Side-chain swaps in a nanobody modeled against a Geomonas DUF4160 protein

The starting design is a nanobody that lays all three CDR loops against a DUF4160 domain-containing protein from Geomonas. All structures and outcomes here are computational predictions, untested by experiment.

Target sequence: MPIISMFFGVIVYMFSHEEKGPSPPHVHAAYGDDYAIFSIQDGVLLEGKLPENKQILVQAWIEIHKEDLQADWCLAVSGQTPLPIKPLD

Starting nanobody, numbered sequentially along the chain: QVQLVESGGGSVQAGGSLRLSCAASGQTSSIAFMGWFRQAPGKEREGVAALDTDSGNTYYADSVKGRFTVSLDNAKNTVYLQMNSLKPEDTALYYCAAYVYVTRTRYGWRLKPYWGQGTQVTVSA

Backbone model:
Amino acid sequence: MPIISMFFGVIVYMFSHEEKGPSPPHVHAAYGDDYAIFSIQDGVLLEGKLPENKQILVQAWIEIHKEDLQADWCLAVSGQTPLPIKPLD
Amino acid sequence: QVQLVESGGGSVQAGGSLRLSCAASGQTSSIAFMGWFRQAPGKEREGVAALDTDSGNTYYADSVKGRFTVSLDNAKNTVYLQMNSLKPEDTALYYCAAYVYVTRTRYGWRLKPYWGQGTQVTVSA
């Protein structure tokens, strides 16, 4: 399970063998004891929650790196390892 | 349930080195990744380094790349942080974390963190 970025205490990760199913392209985020899942296409929170300030940061990061995230998703669906993406700074 | 014990913190002059250790015990087979975080007084906790236990891939904050190395001894379930070329700004309480698979969701596994007690690193000018 690859970590693809870390910033402001948030760890973003994507599974390298993403399930084929109705799920939209997504990333996982962890912050302390909290976990969340976000849509890559529109940044919508799909499951879980983070503190509001951390959710805003993740959603901004997703929008900034949307094309790289979509490419990583294609790698993950094909069973390949997603590549690291530049952290939010 | 996972328990983490950090060790190896201390005081050192700038340019020096320290090696932190974090021994994991309990249900360690469920660990997805282990990492190191740090928190300086008045600052938010920040990620320093992490290691994916399946792939062995490592990840570093930009501020420590080239100076810090994270590694894993599988036989001892122990992750290490080798800190070289230490700077005063590296002064912080360093925490080990283990993120553990807990439940399966339609999106994959949910992870839950376990934290150590922290070990103090102090770097004097």

The binder's Phe33 (CDR1), Asp52 and Tyr59 (both CDR2) gather around the target's N-terminus. From CDR3, Tyr99, Tyr107, Trp109 and Leu111 cover target strand residues including Ile11, His26, Phe15 and Tyr13, respectively. Salt bridges join binder Arg104 to target Glu19 and framework Glu44 to target Lys54. Each mutant is built on the working design, the best so far, and compared with it.

The binder bearing Y101P/W109Y/L111E, all in CDR3, is predicted to perform like the starting design, which is retained. Tyr101 only grazed the target, so proline has little to lose. Tyr109 takes over tryptophan's contact with target Phe15, and Glu111 stays against target Tyr13 while reaching Met1, suggesting some latitude at both positions.

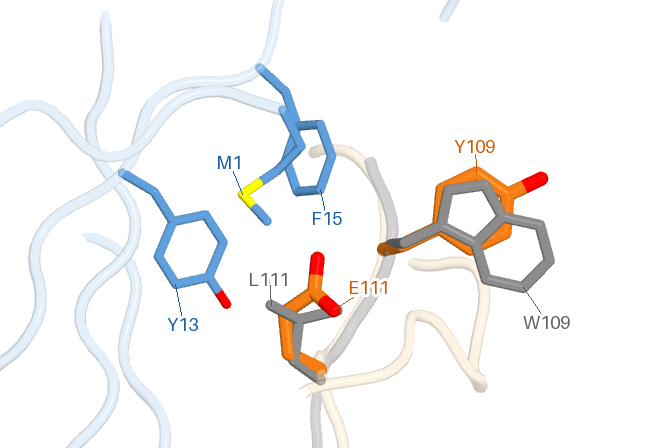
L111E and W109Y beside target Met1, Tyr13 and Phe15, with old side chains gray, new ones orange and target residues blue. Each close-up shows one of several predicted models, with close polar atoms joined by dashes; only those that persist from model to model count as bonds in the text.

Modeling suggests that Y59F/Y101R/L111I helps binding, and this mutant becomes the working design. Phe59 gives up tyrosine's hydrogen bond to the target's Ile3 backbone but adds Ile4 and Ser5 to its contacts with Ile3 and Pro84. Ile111 extends from target Tyr13 to Met1 and Ala30, while Arg101 hardly engages. Broader nonpolar packing is a plausible cause, though no swap can be credited individually.

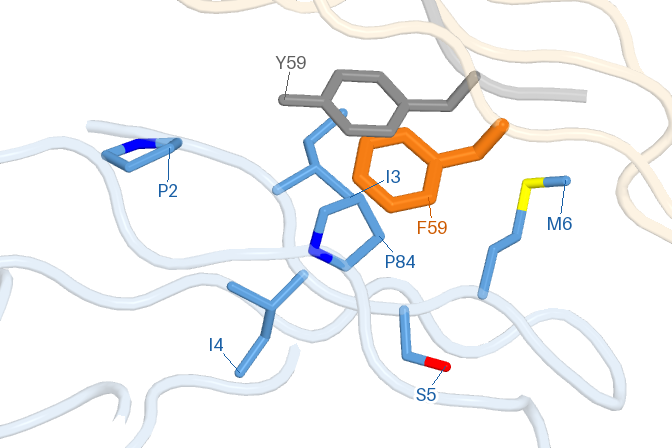
Y59F with target Pro2 through Met6 and Pro84.

Placed in the working design, D52Y is predicted to be unfavorable to binding and is set aside. Like aspartate, tyrosine rests on target Pro2 and Ile3 and hydrogen-bonds to the Ile3 backbone. However, the binder's Ala32 and Asp54 both lose hold of target Met1, so the ring may crowd the chain terminus.

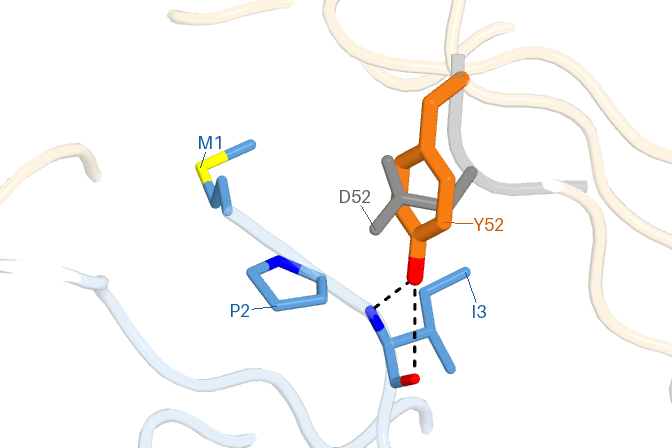
D52Y with target Met1, Pro2 and Ile3.

When D52E is modeled, the complex is destabilized, so Asp52 stays. Glutamate preserves the charge and the hydrogen bond to target Ile3, but no longer packs against that residue, and binder Asp54 again releases Met1. Together with the tyrosine result, this suggests that the site prefers a short side chain.

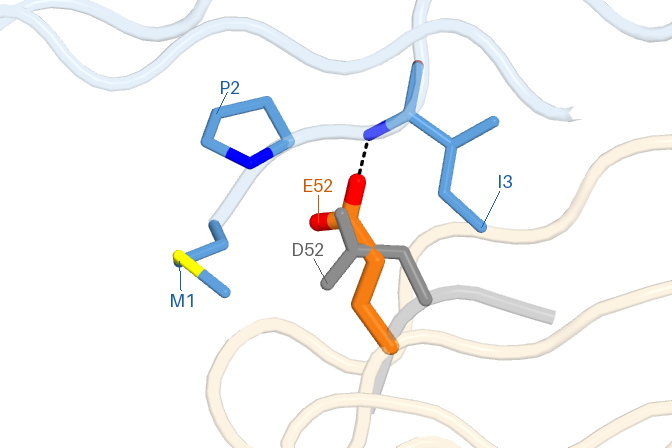
D52E with target Met1, Pro2 and Ile3.

For predicted binding, R101T/Y107S is harmful, and neither swap is kept. Position 101 is marginal before and after. Tyr107, by contrast, spread across target Ser23, His26, Ile37, Leu46 and Glu47, whereas serine retains only the Ile37 contact and a backbone hydrogen bond to His26. Losing the ring is the likelier cost.

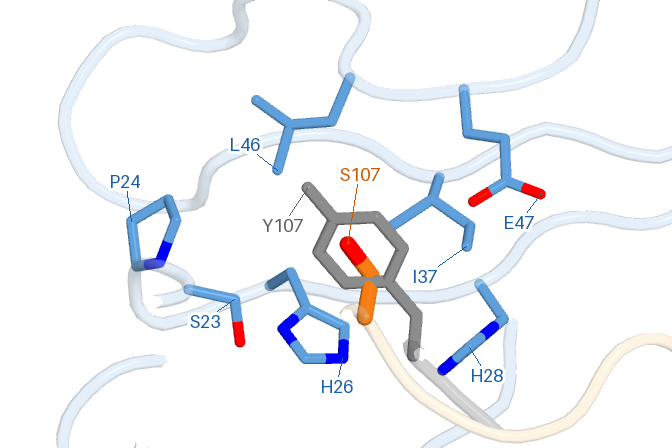
Y107S with target Ser23, His26, His28, Ile37, Leu46 and Glu47.

The mutant carrying A32I/R110I is expected to match the working design and does not replace it. Ile32 in CDR1 meets target Met1 as alanine did, and Ile110 lies against target Tyr35 as arginine did, so that contact appears to need no positive charge. Binder Asp54 loses its bond to Met1 here too, making that loss alone a doubtful explanation for the position 52 results.

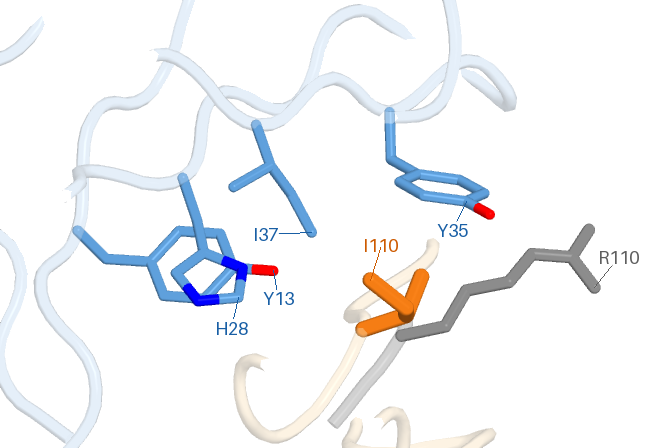
R110I with target Tyr13, His28, Tyr35 and Ile37.

F59V/Y99S seems to hurt binding in the model and is discarded. Valine reaches target Met6 but lets go of Ser5 and Pro84, while Ser99 abandons the tyrosine's contacts with target Ile11 and Ala30. Binder Asp52 and Asp54 also lose hydrogen bonds to the target's N-terminus. Either smaller side chain could leave nonpolar surface uncovered.

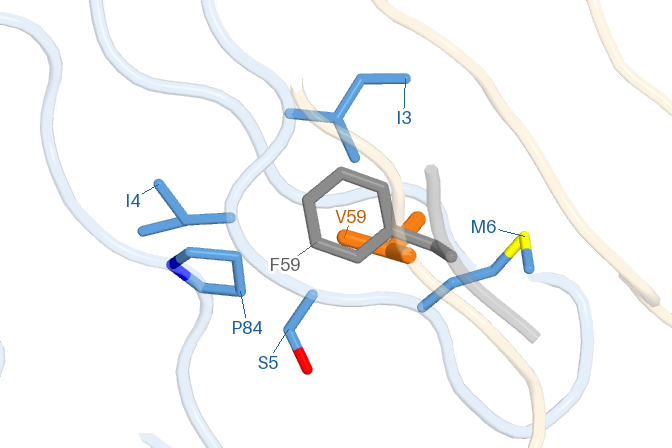
F59V with target Ile3 through Met6 and Pro84.

In the working design, D52T/Y99W/Y107F appears inconsequential for predicted binding and is not adopted. Short, polar Thr52 keeps the hydrogen bond to the target's Ile3 backbone, Trp99 still covers target Ile11, and Phe107 preserves most of tyrosine's contacts. The ring at 107 probably matters more than its hydroxyl, although the swaps could offset one another.

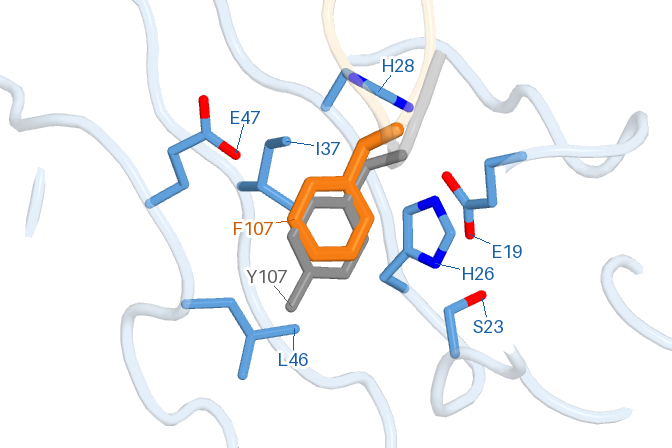
Y107F with target Ser23, His26, His28, Ile37 and Glu47.

Modeling F33Y/R101E gives a less stable complex, and the working design stands. Tyr33 holds target Ile3 but loses Ile11, perhaps because a hydroxyl fits poorly beside these aliphatic residues. Glu101 gains packing on target Met1 while binder Ala32 and Asp54 lose contact with it, so either swap could be responsible.

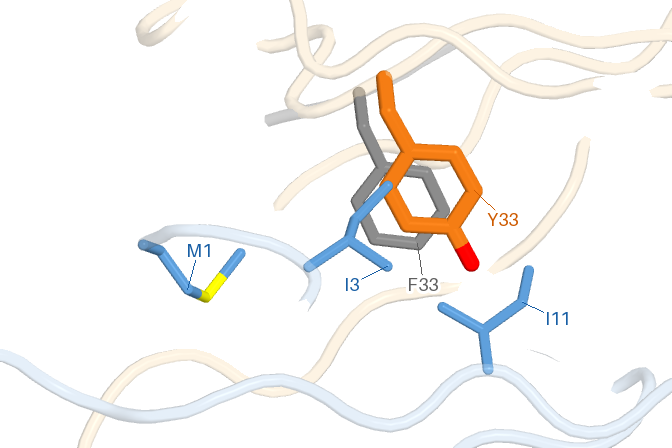
F33Y with target Met1, Ile3 and Ile11.

For binding to the target, T58P/F59L is predicted to be beneficial, and both CDR2 swaps are carried forward. Leucine keeps phenylalanine's contacts with target Ile3, Ile4, Ser5 and Pro84 and adds Met6, although binder Asp52 loses its bond to Ile3. Position 59 thus seems to need nonpolar reach more than aromaticity. Neither Thr58 nor Pro58 holds the target, but proline might contribute by stiffening the loop.

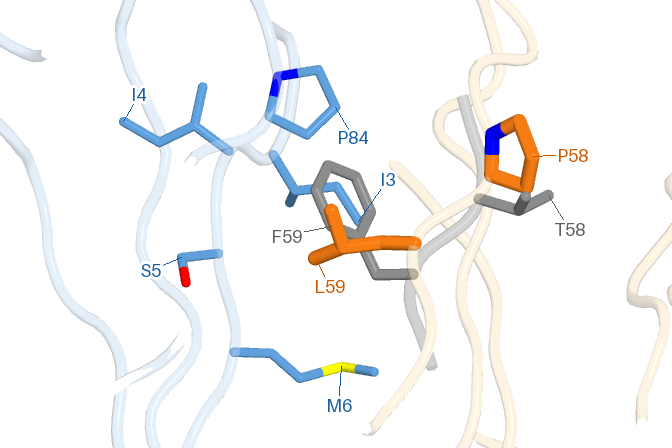
F59L and T58P with target Ile3 through Met6 and Pro84.

The binder bearing F33I/R106L/G108S is predicted to underperform the working design and is dropped. Ile33, like Tyr33 earlier, retains target Ile3 but loses Ile11. In CDR3, position 106 remains peripheral and Ser108 gains contact with target Phe15, while neighboring Tyr107 loses its links to target His28 and Glu47. Poorer packing at 33 or a reshaped loop could account for the decline.

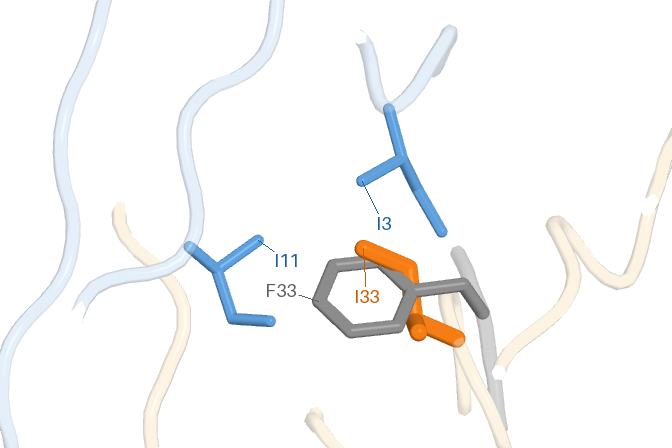
F33I with target Ile3 and Ile11.

R110E alone seems to help predicted binding and enters the working design. Glutamate stays against target Tyr35 and forfeits a hydrogen bond that arginine had formed with the target's Asp33 backbone. Elsewhere, binder Phe33 gains Tyr13 and Asp52 regains its bond to Ile3, while Tyr99 and Tyr107 shed some contacts. The gain belongs to this swap, but its own contacts do not explain it.

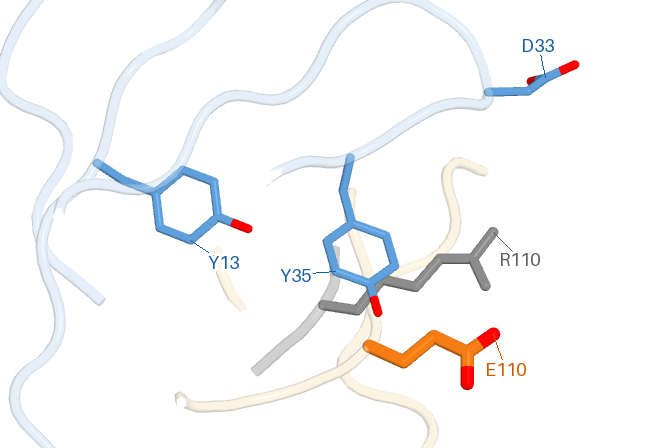
R110E with target Tyr13, Asp33 and Tyr35.

Introduced into the working design, T105H/E110W/I111F is predicted to be strongly unfavorable and is rejected. His105 loses threonine's hydrogen bond to target Glu47. Trp110 spreads from target Tyr35 onto Ile37 and Glu47, and Phe111 keeps Tyr13 while trading Tyr35 for Met1 and Phe15. Despite the wider contact, the added bulk may shift the binder, as Asp52 also loses its bond to target Ile3.

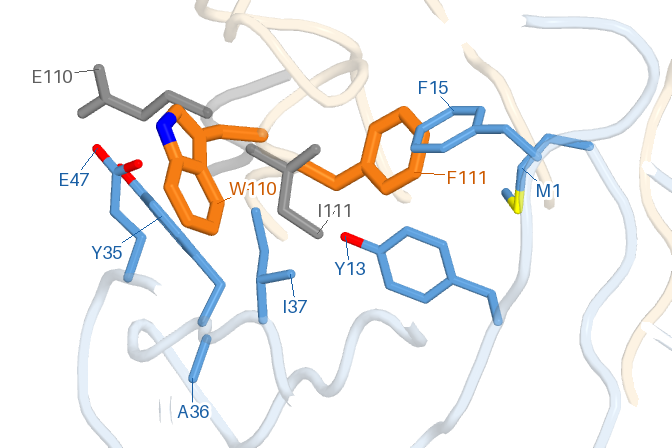
I111F and E110W with target Met1, Tyr13, Phe15, Tyr35, Ile37 and Glu47.

When R104Y/P113L is modeled, the complex is greatly destabilized, and both swaps are left out. Arg104 formed a salt bridge with target Glu19 and a hydrogen bond with His17, whereas uncharged tyrosine only brushes Glu18 and Lys20. Leu113 shifts from target Asp33 to Gly32, gaining a backbone hydrogen bond. The broken charge pair is the more obvious suspect, though it is not isolated.

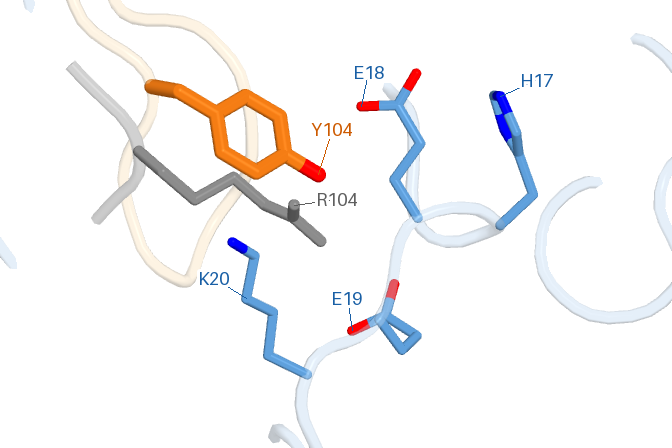
R104Y with target His17 through Lys20.

D54N/Y99Q is computed to be very harmful to binding, leaving the working design unchanged. Asn54 loses aspartate's hydrogen bond to the backbone of target Met1, where a negative charge may suit the free N-terminus. Gln99 scarcely reaches target Ala30 and lacks tyrosine's bond to the Gly32 backbone. Binder Arg104 also leaves target His17, suggesting a disturbance beyond the swapped sites.

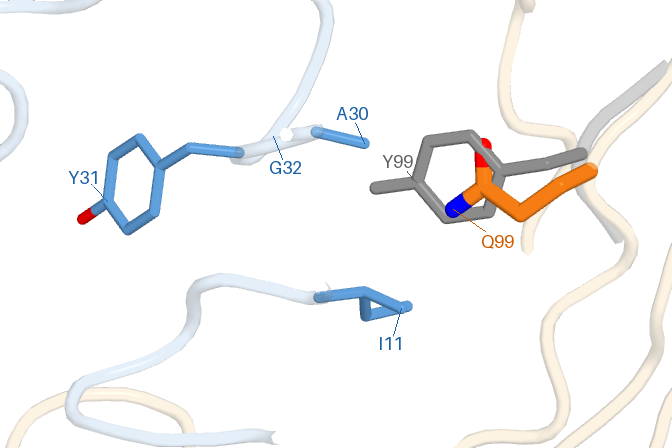
Y99Q with target Ile11, Ala30, Tyr31 and Gly32.

The binder bearing W109Y/P113A is predicted to outperform the working design and replaces it. Tyr109 maintains the aromatic contact with target Phe15, Ala113 touches target Asp33 more lightly than proline did, and binder Ile111 moves from Tyr13 to Met1. These contacts offer no clear reason for the gain. W109Y also appeared in an earlier neutral mutant, so its own contribution is uncertain.

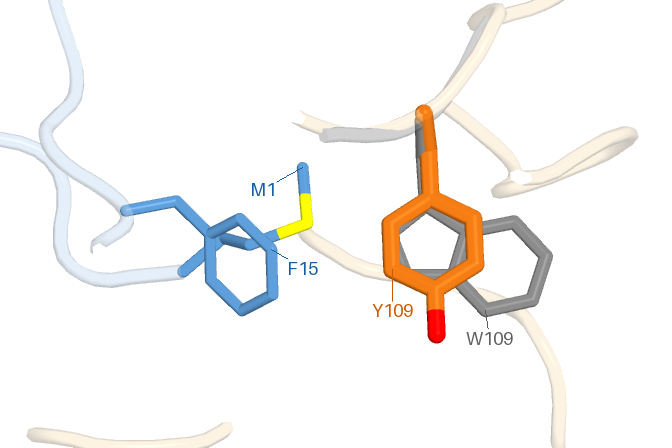
W109Y with target Met1 and Phe15.

This mutant is the best overall, differing from the start by T58P/Y59L/Y101R/W109Y/R110E/L111I/P113A. It is predicted to bind far better than the starting design, with a confidently modeled interface.

Final sequence: QVQLVESGGGSVQAGGSLRLSCAASGQTSSIAFMGWFRQAPGKEREGVAALDTDSGNPLYADSVKGRFTVSLDNAKNTVYLQMNSLKPEDTALYYCAAYVRVTRTRYGYEIKAYWGQGTQVTVSA

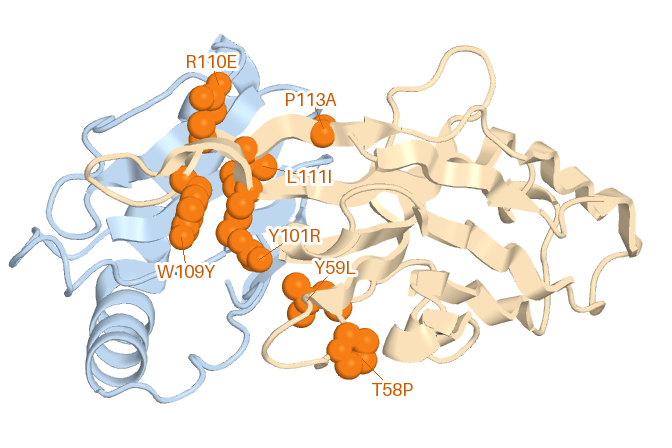
The whole final complex, with the target pale blue, the binder pale orange and side chains that differ from the start as orange spheres.

The predictions favor a binder that grips both the target's N-terminus and its neighboring strands. At the terminus, they favor a short hydrogen-bonding residue at binder position 52, aspartate at 54, phenylalanine at 33 bridging target Ile3 and Ile11, and leucine at 59 spanning target Ile3 to Pro84. In CDR3, they favor aromatic rings at 99, 107 and 109, facing target Ala30, His26 and Phe15, respectively. They also favor Arg104 paired with target Glu19, Thr105 bonded to Glu47, and Glu110 and Ile111 against Tyr35. Tyrosine or glutamate at 52 is disfavored even alone. On the less direct evidence of combined swaps, it also seems best to avoid replacing Phe33 or Arg104, shortening 59 to valine, removing the rings at 99 or 107, or placing large aromatics at both 110 and 111.